How does a binder recognize a surface that mixes greasy side chains, charged groups and exposed backbone? Nonpolar patches need covering, yet any polar group buried along the way needs a partner to replace the water it loses. A DUF2384 domain-containing protein from Pseudomonadota poses this problem to a nanobody. All structures and binding effects described here are computed, and none has been measured.

Target sequence: MNYKRIFLAGPLERIRMVKEGLPAAQAKQIIADLDMPINTAGWLVHVPVSTFNRKVKNSEVLAPDVSERFLGLAKLIGQVQAMVEESGNPEGFNAKLWTARWLNEPLPAFGGAAPVELMDTMEGQALVSTTLARMQSGAYA

Starting nanobody: QVQLVESGGGLVQAGGSLRLSCAASGSIFRNGVVGWYRQAPGKQRELVAAIAGIGLKLYADSVKGRFTLSRDNAKNTVYLQMNSLKPEDTAVYYCNVFAKGDYWGQGTQVTVSS

Predicted starting complex, target first:
Amino acid sequence: MNYKRIFLAGPLERIRMVKEGLPAAQAKQIIADLDMPINTAGWLVHVPVSTFNRKVKNSEVLAPDVSERFLGLAKLIGQVQAMVEESGNPEGFNAKLWTARWLNEPLPAFGGAAPVELMDTMEGQALVSTTLARMQSGAYA
Amino acid sequence: QVQLVESGGGLVQAGGSLRLSCAASGSIFRNGVVGWYRQAPGKQRELVAAIAGIGLKLYADSVKGRFTLSRDNAKNTVYLQMNSLKPEDTAVYYCNVFAKGDYWGQGTQVTVSS
């Protein structure tokens, strides 16, 4: 899955992906890439784990609301990758693993909640993305 | 094998300054994200600052404008210059290198008295 491409896609392209439905197998790949516990993923997507596993086995697509939440996770990974590449793409950097760790690190800006706790709503995803971007100092440092 | 050595912690009065150092062996230091984390007693560990690639610098809102990261590539060392220190900055500060592996230093105590 090309996370940077998802991040850089126009909003109409992302809306099309949501409406078509994300294949459950691709959502499983996002869970794996983020090293996300399956129970956390179930909470995030509002689908029982057994139902999710069945959809993977049967090559089914996810409902639009579930697909949108997973595409938000993919977009966040792509955001990290784009930020690092703009700063001189270090060899060996793994945006998936760094994002996985950062998602679970409590932030004072969120009252001690970890970013992953906010990713189940679109407002929360926007806040997480904006917070990550604000942390960047870039050329001003 | 990656070894991380932190130094520069200590006791300082509020408004004072300290500079933390994190030195690492090998090339992982240049290829990874080098971060400073802190943990006060009874609180959760938090990211303070990180440097990735040749120039990406990230700061927590609570320290932005007061703390400055720098890197000395010749010495494989990252510095955290901490100015205008406050009692709430009191914590153990840990150096972290995150790349293909996740490497942590032992921590250095920073105590800011009022």

Residues are numbered sequentially along each chain, not by an antibody convention. The nanobody's CDR2 loop lies against the target's helical Met83, Val84, Ser87, Met135 and Gln136, while CDR3 meets Leu97, Trp98 and Arg101. Every swap is in the nanobody, and each mutant is built from and compared with the working design, the best so far.

Asp102→Asn, in CDR3, lowers predicted affinity. The aspartate forms a salt bridge with the target's Arg101, and the mutant cannot be placed reliably on the target. Asparagine is similar in size but neutral, so the charge probably matters.

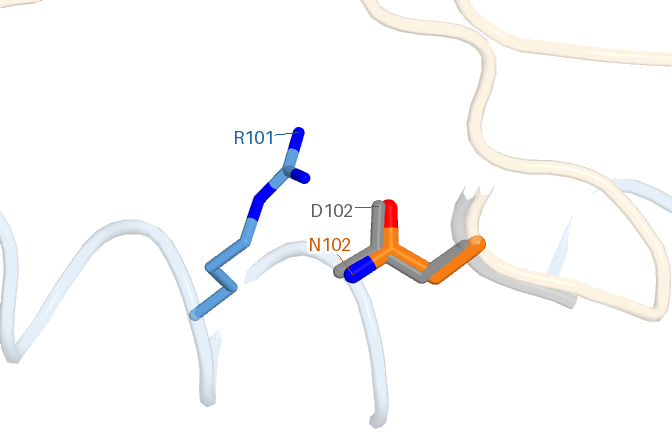
Asp102→Asn, overlaid on the earlier design's pose beside Arg101, with the old side chain gray, the new one orange and the target blue. Throughout, dashed lines are the polar contacts of just the one model drawn; a bond that most other predictions lack is treated as absent in the text.

Arg30→Leu in CDR1, with Ile54→Tyr and Tyr59→Lys in CDR2, weakens the modelled interaction. Arg30 only grazes the target's Pro90, while residues 54 and 59 make backbone hydrogen bonds to its Ser87 and Met135. New side chains could disturb those bonds indirectly, but the mutant's pose is uncertain and no swap can be singled out.

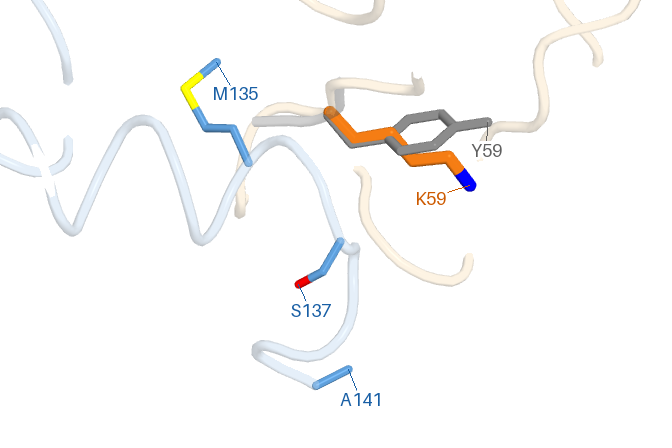
Tyr59→Lys near the target's Met135, Ser137 and Ala141.

Asn96→Glu, Phe98→Tyr and Lys100→Gly, all in CDR3, are together predicted to be damaging. Asn96 hydrogen-bonds to the target's Arg101, Phe98 rests against Leu97, Trp98 and Arg101, and Lys100 skims Gly92. Glutamate might seem a natural partner for arginine, but no dependable pose emerges to show such a pairing, and the three effects cannot be separated.

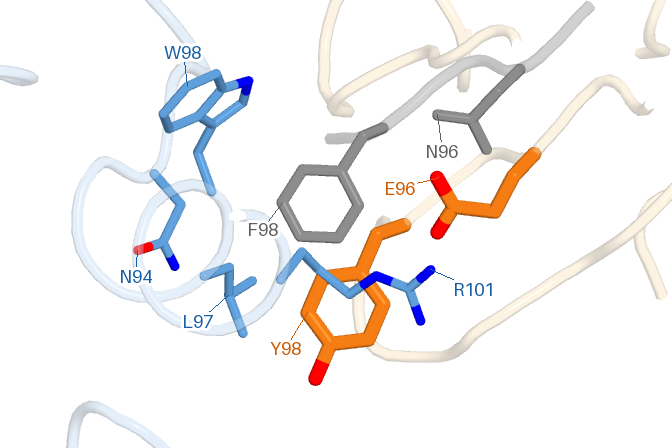
Phe98→Tyr and Asn96→Glu beside the target's Leu97, Trp98 and Arg101.

With Val33→Glu in CDR1, the nanobody is less likely to bind, by the model. Valine sits against the target's Phe93 and Trp98. The mutant has no well-defined placement, plausibly because a longer, charged side chain is costly to bury against aromatic rings.

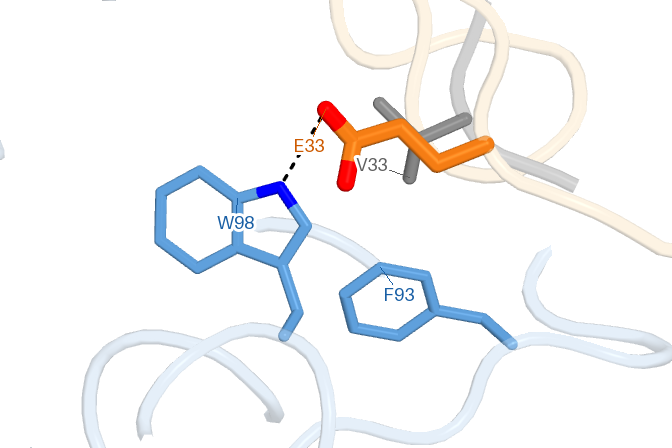
Val33→Glu next to the target's Phe93 and Trp98.

Leu58→Ala, in CDR2, gives a weaker modelled interaction. Leucine spans the target's Trp98, Met135 and Gln136, and without it the pose becomes uncertain. A methyl group probably leaves too much of this patch uncovered.

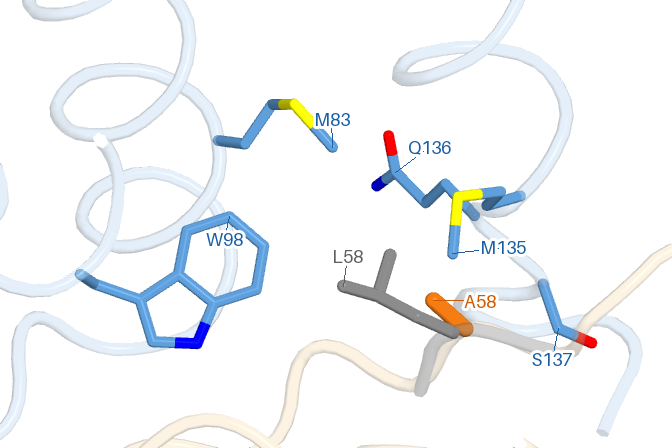
Leu58→Ala, overlaid on the earlier pose near the target's Trp98, Met135 and Gln136.

Predicted affinity is lower for Ala52→Gly, also in CDR2. Alanine only brushes the target's Val84 and Ser87, so its contacts hardly explain why the mutant lacks a reliable pose. Glycine may make the loop too flexible.

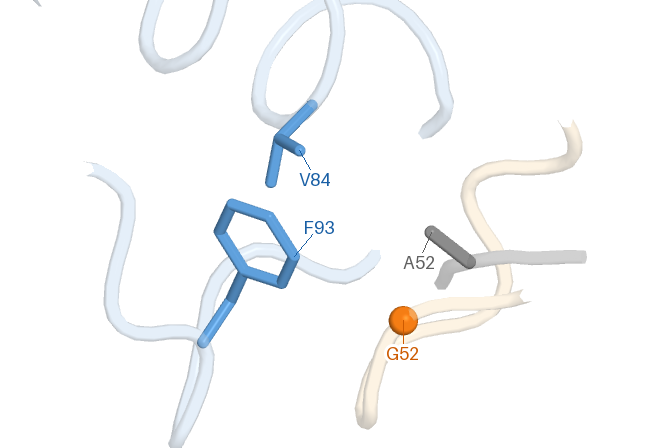
Ala52→Gly near the target's Val84 and Phe93.

The CDR2 swaps Leu56→Gly, Lys57→Arg and Tyr59→Ala leave the nanobody less likely to bind, by the model. Leu56 covers the target's Met83, Val84, Ser87 and Gln136, Lys57 lies loosely along Met135 to Gly138, and Tyr59 makes its backbone bond to Met135. The mutant's placement is unresolved. Losing two large side chains is a plausible cause, though neither loss is isolated.

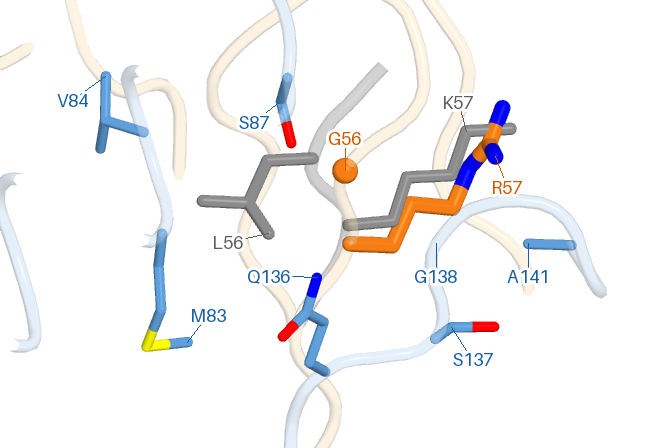
Lys57→Arg and Leu56→Gly, overlaid on the earlier pose near the target's Met83, Val84, Ser87 and Gln136.

Gly53→Phe, in CDR2, is predicted to be damaging. Glycine makes only glancing contact with the target's Ser87 and Pro90, and the mutant finds no convincing pose. The ring may not fit, or the turn may need backbone angles that favor glycine.

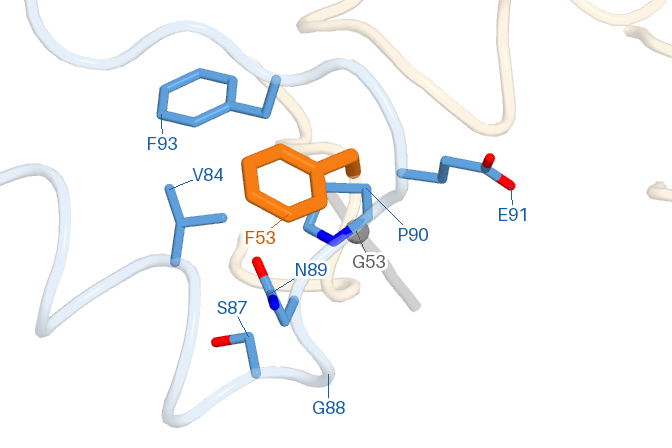
Gly53→Phe, overlaid on the earlier pose near the target's Ser87, Pro90 and Phe93.

Gly53→Leu lowers predicted affinity. Again, light contact with the target's Ser87 and Pro90 gives way to an uncertain pose. Since aromatic and aliphatic side chains fare alike, bulk or backbone strain is the likelier problem.

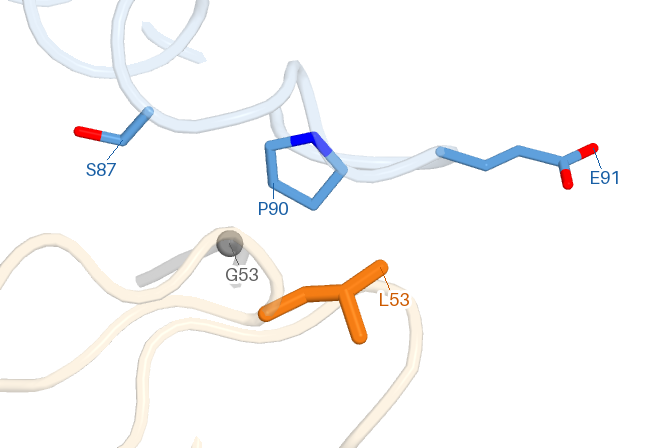
Gly53→Leu, overlaid on the earlier pose beside the target's Ser87, Pro90 and Glu91.

With Ile54→Ala in CDR2, predicted affinity is much higher. Isoleucine's contact is a backbone hydrogen bond to the target's Ser87. Alanine instead nestles against Gly88 and Asn89 and bonds to the Asn89 backbone. The smaller side chain apparently lets the two loops settle together, and this mutant becomes the working design.

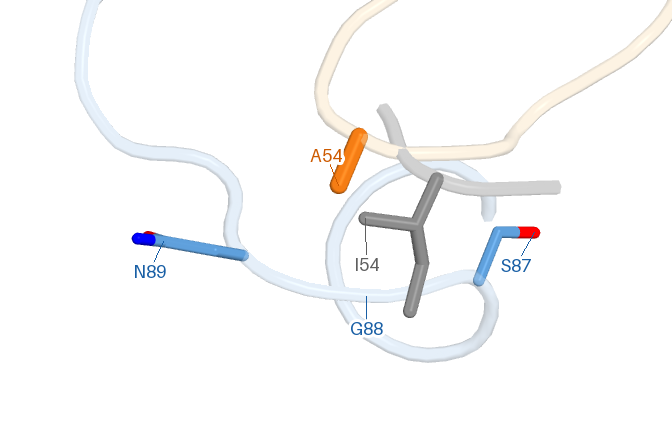
Ile54→Ala beside the target's Ser87, Gly88 and Asn89.

Leu56→Asp makes the modelled interaction far weaker. Leucine's packing against the target's Met83, Val84, Ser87 and Gln136 is replaced by no trustworthy pose. A carboxylate here would probably shed water without finding a compensating charge.

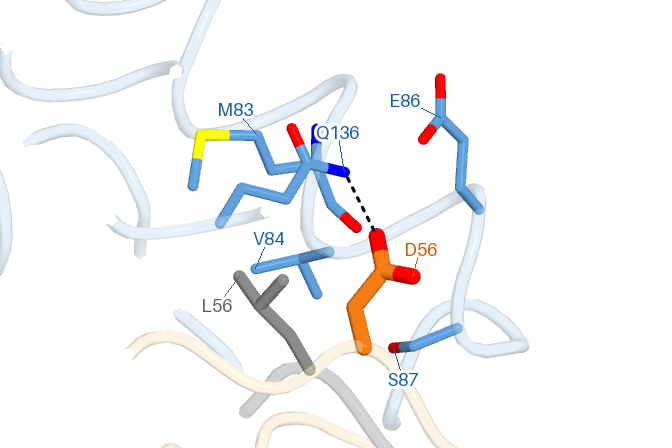
Leu56→Asp near the target's Met83, Val84, Glu86 and Gln136.

Leu56→His is predicted to be severely damaging. The model cannot settle this mutant on the target either. Histidine keeps bulk and is usually neutral, so the two results suggest that the patch around the target's Met83 and Val84 prefers leucine's nonpolar character and shape.

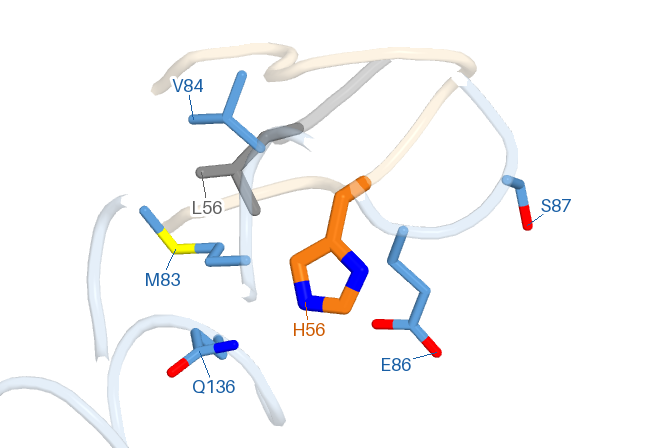
Leu56→His near the target's Met83, Val84, Ser87 and Gln136.

Predicted affinity is much lower with Gly55→Leu in CDR2. Leucine presses on the target's Ser87, which glycine scarcely reaches. However, the nanobody's Ala52 loses its packing on the target's Phe93, and Ala54 loses both packing and its hydrogen bond with Asn89. The bulky side chain seems to gain a local contact by displacing the loop.

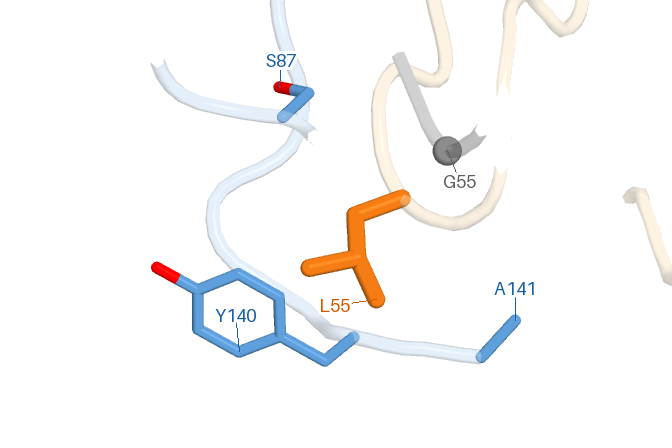
Gly55→Leu with the target's Ser87, Tyr140 and Ala141.

Val33→Ser strengthens the modelled interaction. Valine's packing against the target's Phe93 and Trp98 is exchanged for a hydrogen bond to Trp98, and the nanobody's Asn31 gains contact with the target's Gly92. Given the glutamate result, this spot seems to accept polarity in a small, uncharged group. The backbone bond from Ala54 to the target's Asn89 disappears, so it appears dispensable. Ser33 joins Ala54 in the working design.

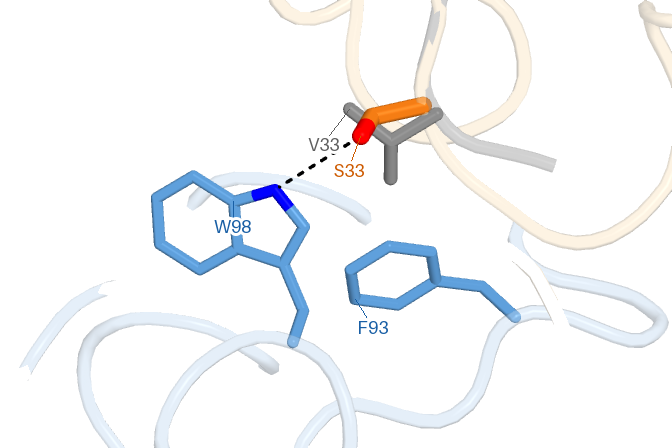
Val33→Ser beside the target's Phe93 and Trp98.

Asn31→Ile in CDR1, with Ala52→Pro and Gly55→Ser in CDR2, is predicted to be advantageous. Ile31 touches the target's Gly92 more lightly than asparagine does. Pro52 extends alanine's contact with Phe93 to include Trp98, and may stiffen the loop. Ser55 lies against the target's Ser87 and hydrogen-bonds to it through its own backbone, suggesting room for a small side chain. Elsewhere, Ala54 trades the target's Asn89 for Val84, and Ser33 loses its bond to Trp98. No swap can take the credit alone, and all three enter the working design.

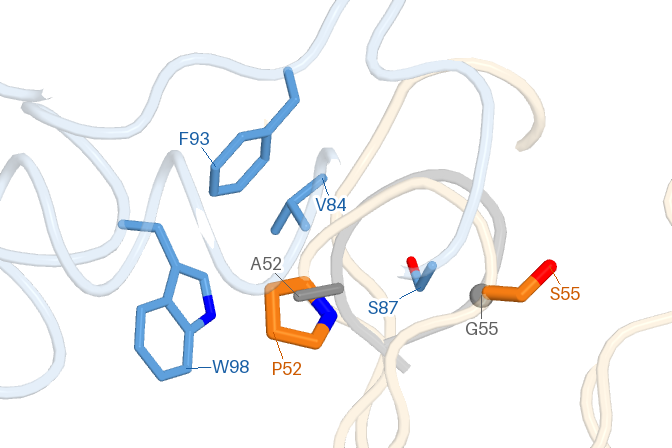
Ala52→Pro and Gly55→Ser with the target's Val84, Ser87, Phe93 and Trp98.

Ala54→Tyr lowers predicted affinity. Alanine touches the target's Val84 and Gly88, whereas tyrosine lies along Ser87, Gly88 and Asn89. The nanobody's Ser55 and Lys57 gain hydrogen bonds to the backbone of the target's Ser87 and Ser137, respectively, and Tyr59 gains contact with Ser137. These gains do not explain the result, but alanine's advantage over both isoleucine and tyrosine suggests a preference for small size. The working design keeps Ala54.

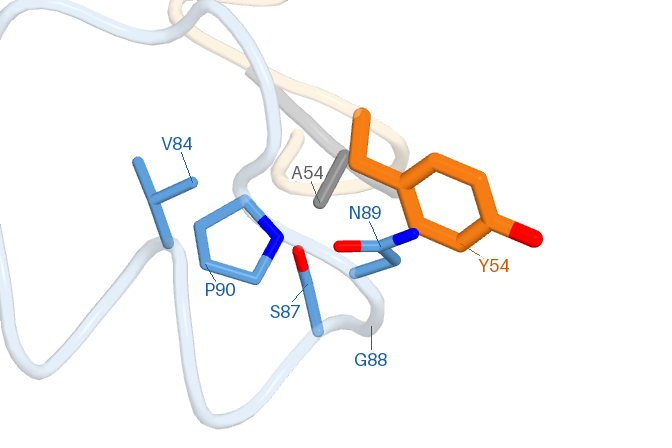
Ala54→Tyr near the target's Val84, Ser87, Gly88 and Asn89.

The best design overall carries Asn31→Ile, Val33→Ser, Ala52→Pro, Ile54→Ala and Gly55→Ser. Its predicted affinity is far higher than that of the starting nanobody, and its interface is modelled with confidence.

Final nanobody: QVQLVESGGGLVQAGGSLRLSCAASGSIFRIGSVGWYRQAPGKQRELVAAIPGASLKLYADSVKGRFTLSRDNAKNTVYLQMNSLKPEDTAVYYCNVFAKGDYWGQGTQVTVSS

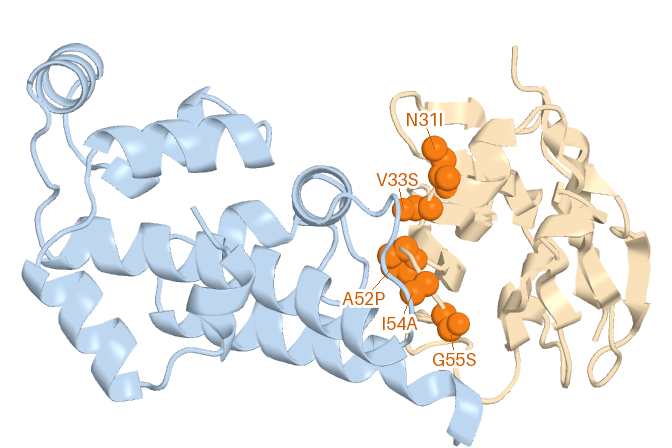
The whole final complex, with the target pale blue, the nanobody pale orange and the side chains that differ from the start as orange spheres.

The predictions favor nonpolar anchors: the nanobody's Leu56 against the target's Met83 and Val84, and Leu58 against Trp98 and Met135. They also favor a negative charge at binder position 102, facing the target's Arg101. Asn96 and Phe98 meet that same arginine, and Tyr59 pairs with the target's Met135 backbone, though none of these is tested alone. Unvaried framework residues complete the interface, with Tyr37, Gln44, Glu46 and Lys64 reaching the target's Glu105, Pro106, Pro108 and Arg134, respectively.

Around the anchors, the model prefers compact side chains: serine at binder position 33, glycine at 53 and alanine at 54, with Pro52 and Ser55 supported only in combination with Ile31. It disfavors bulk at 53 to 55, glycine at 52, glutamate at 33, aspartate or histidine at 56, trimming 58 to alanine and neutralizing 102. On this surface, a close fit of CDR2 appears to matter more than added contacts.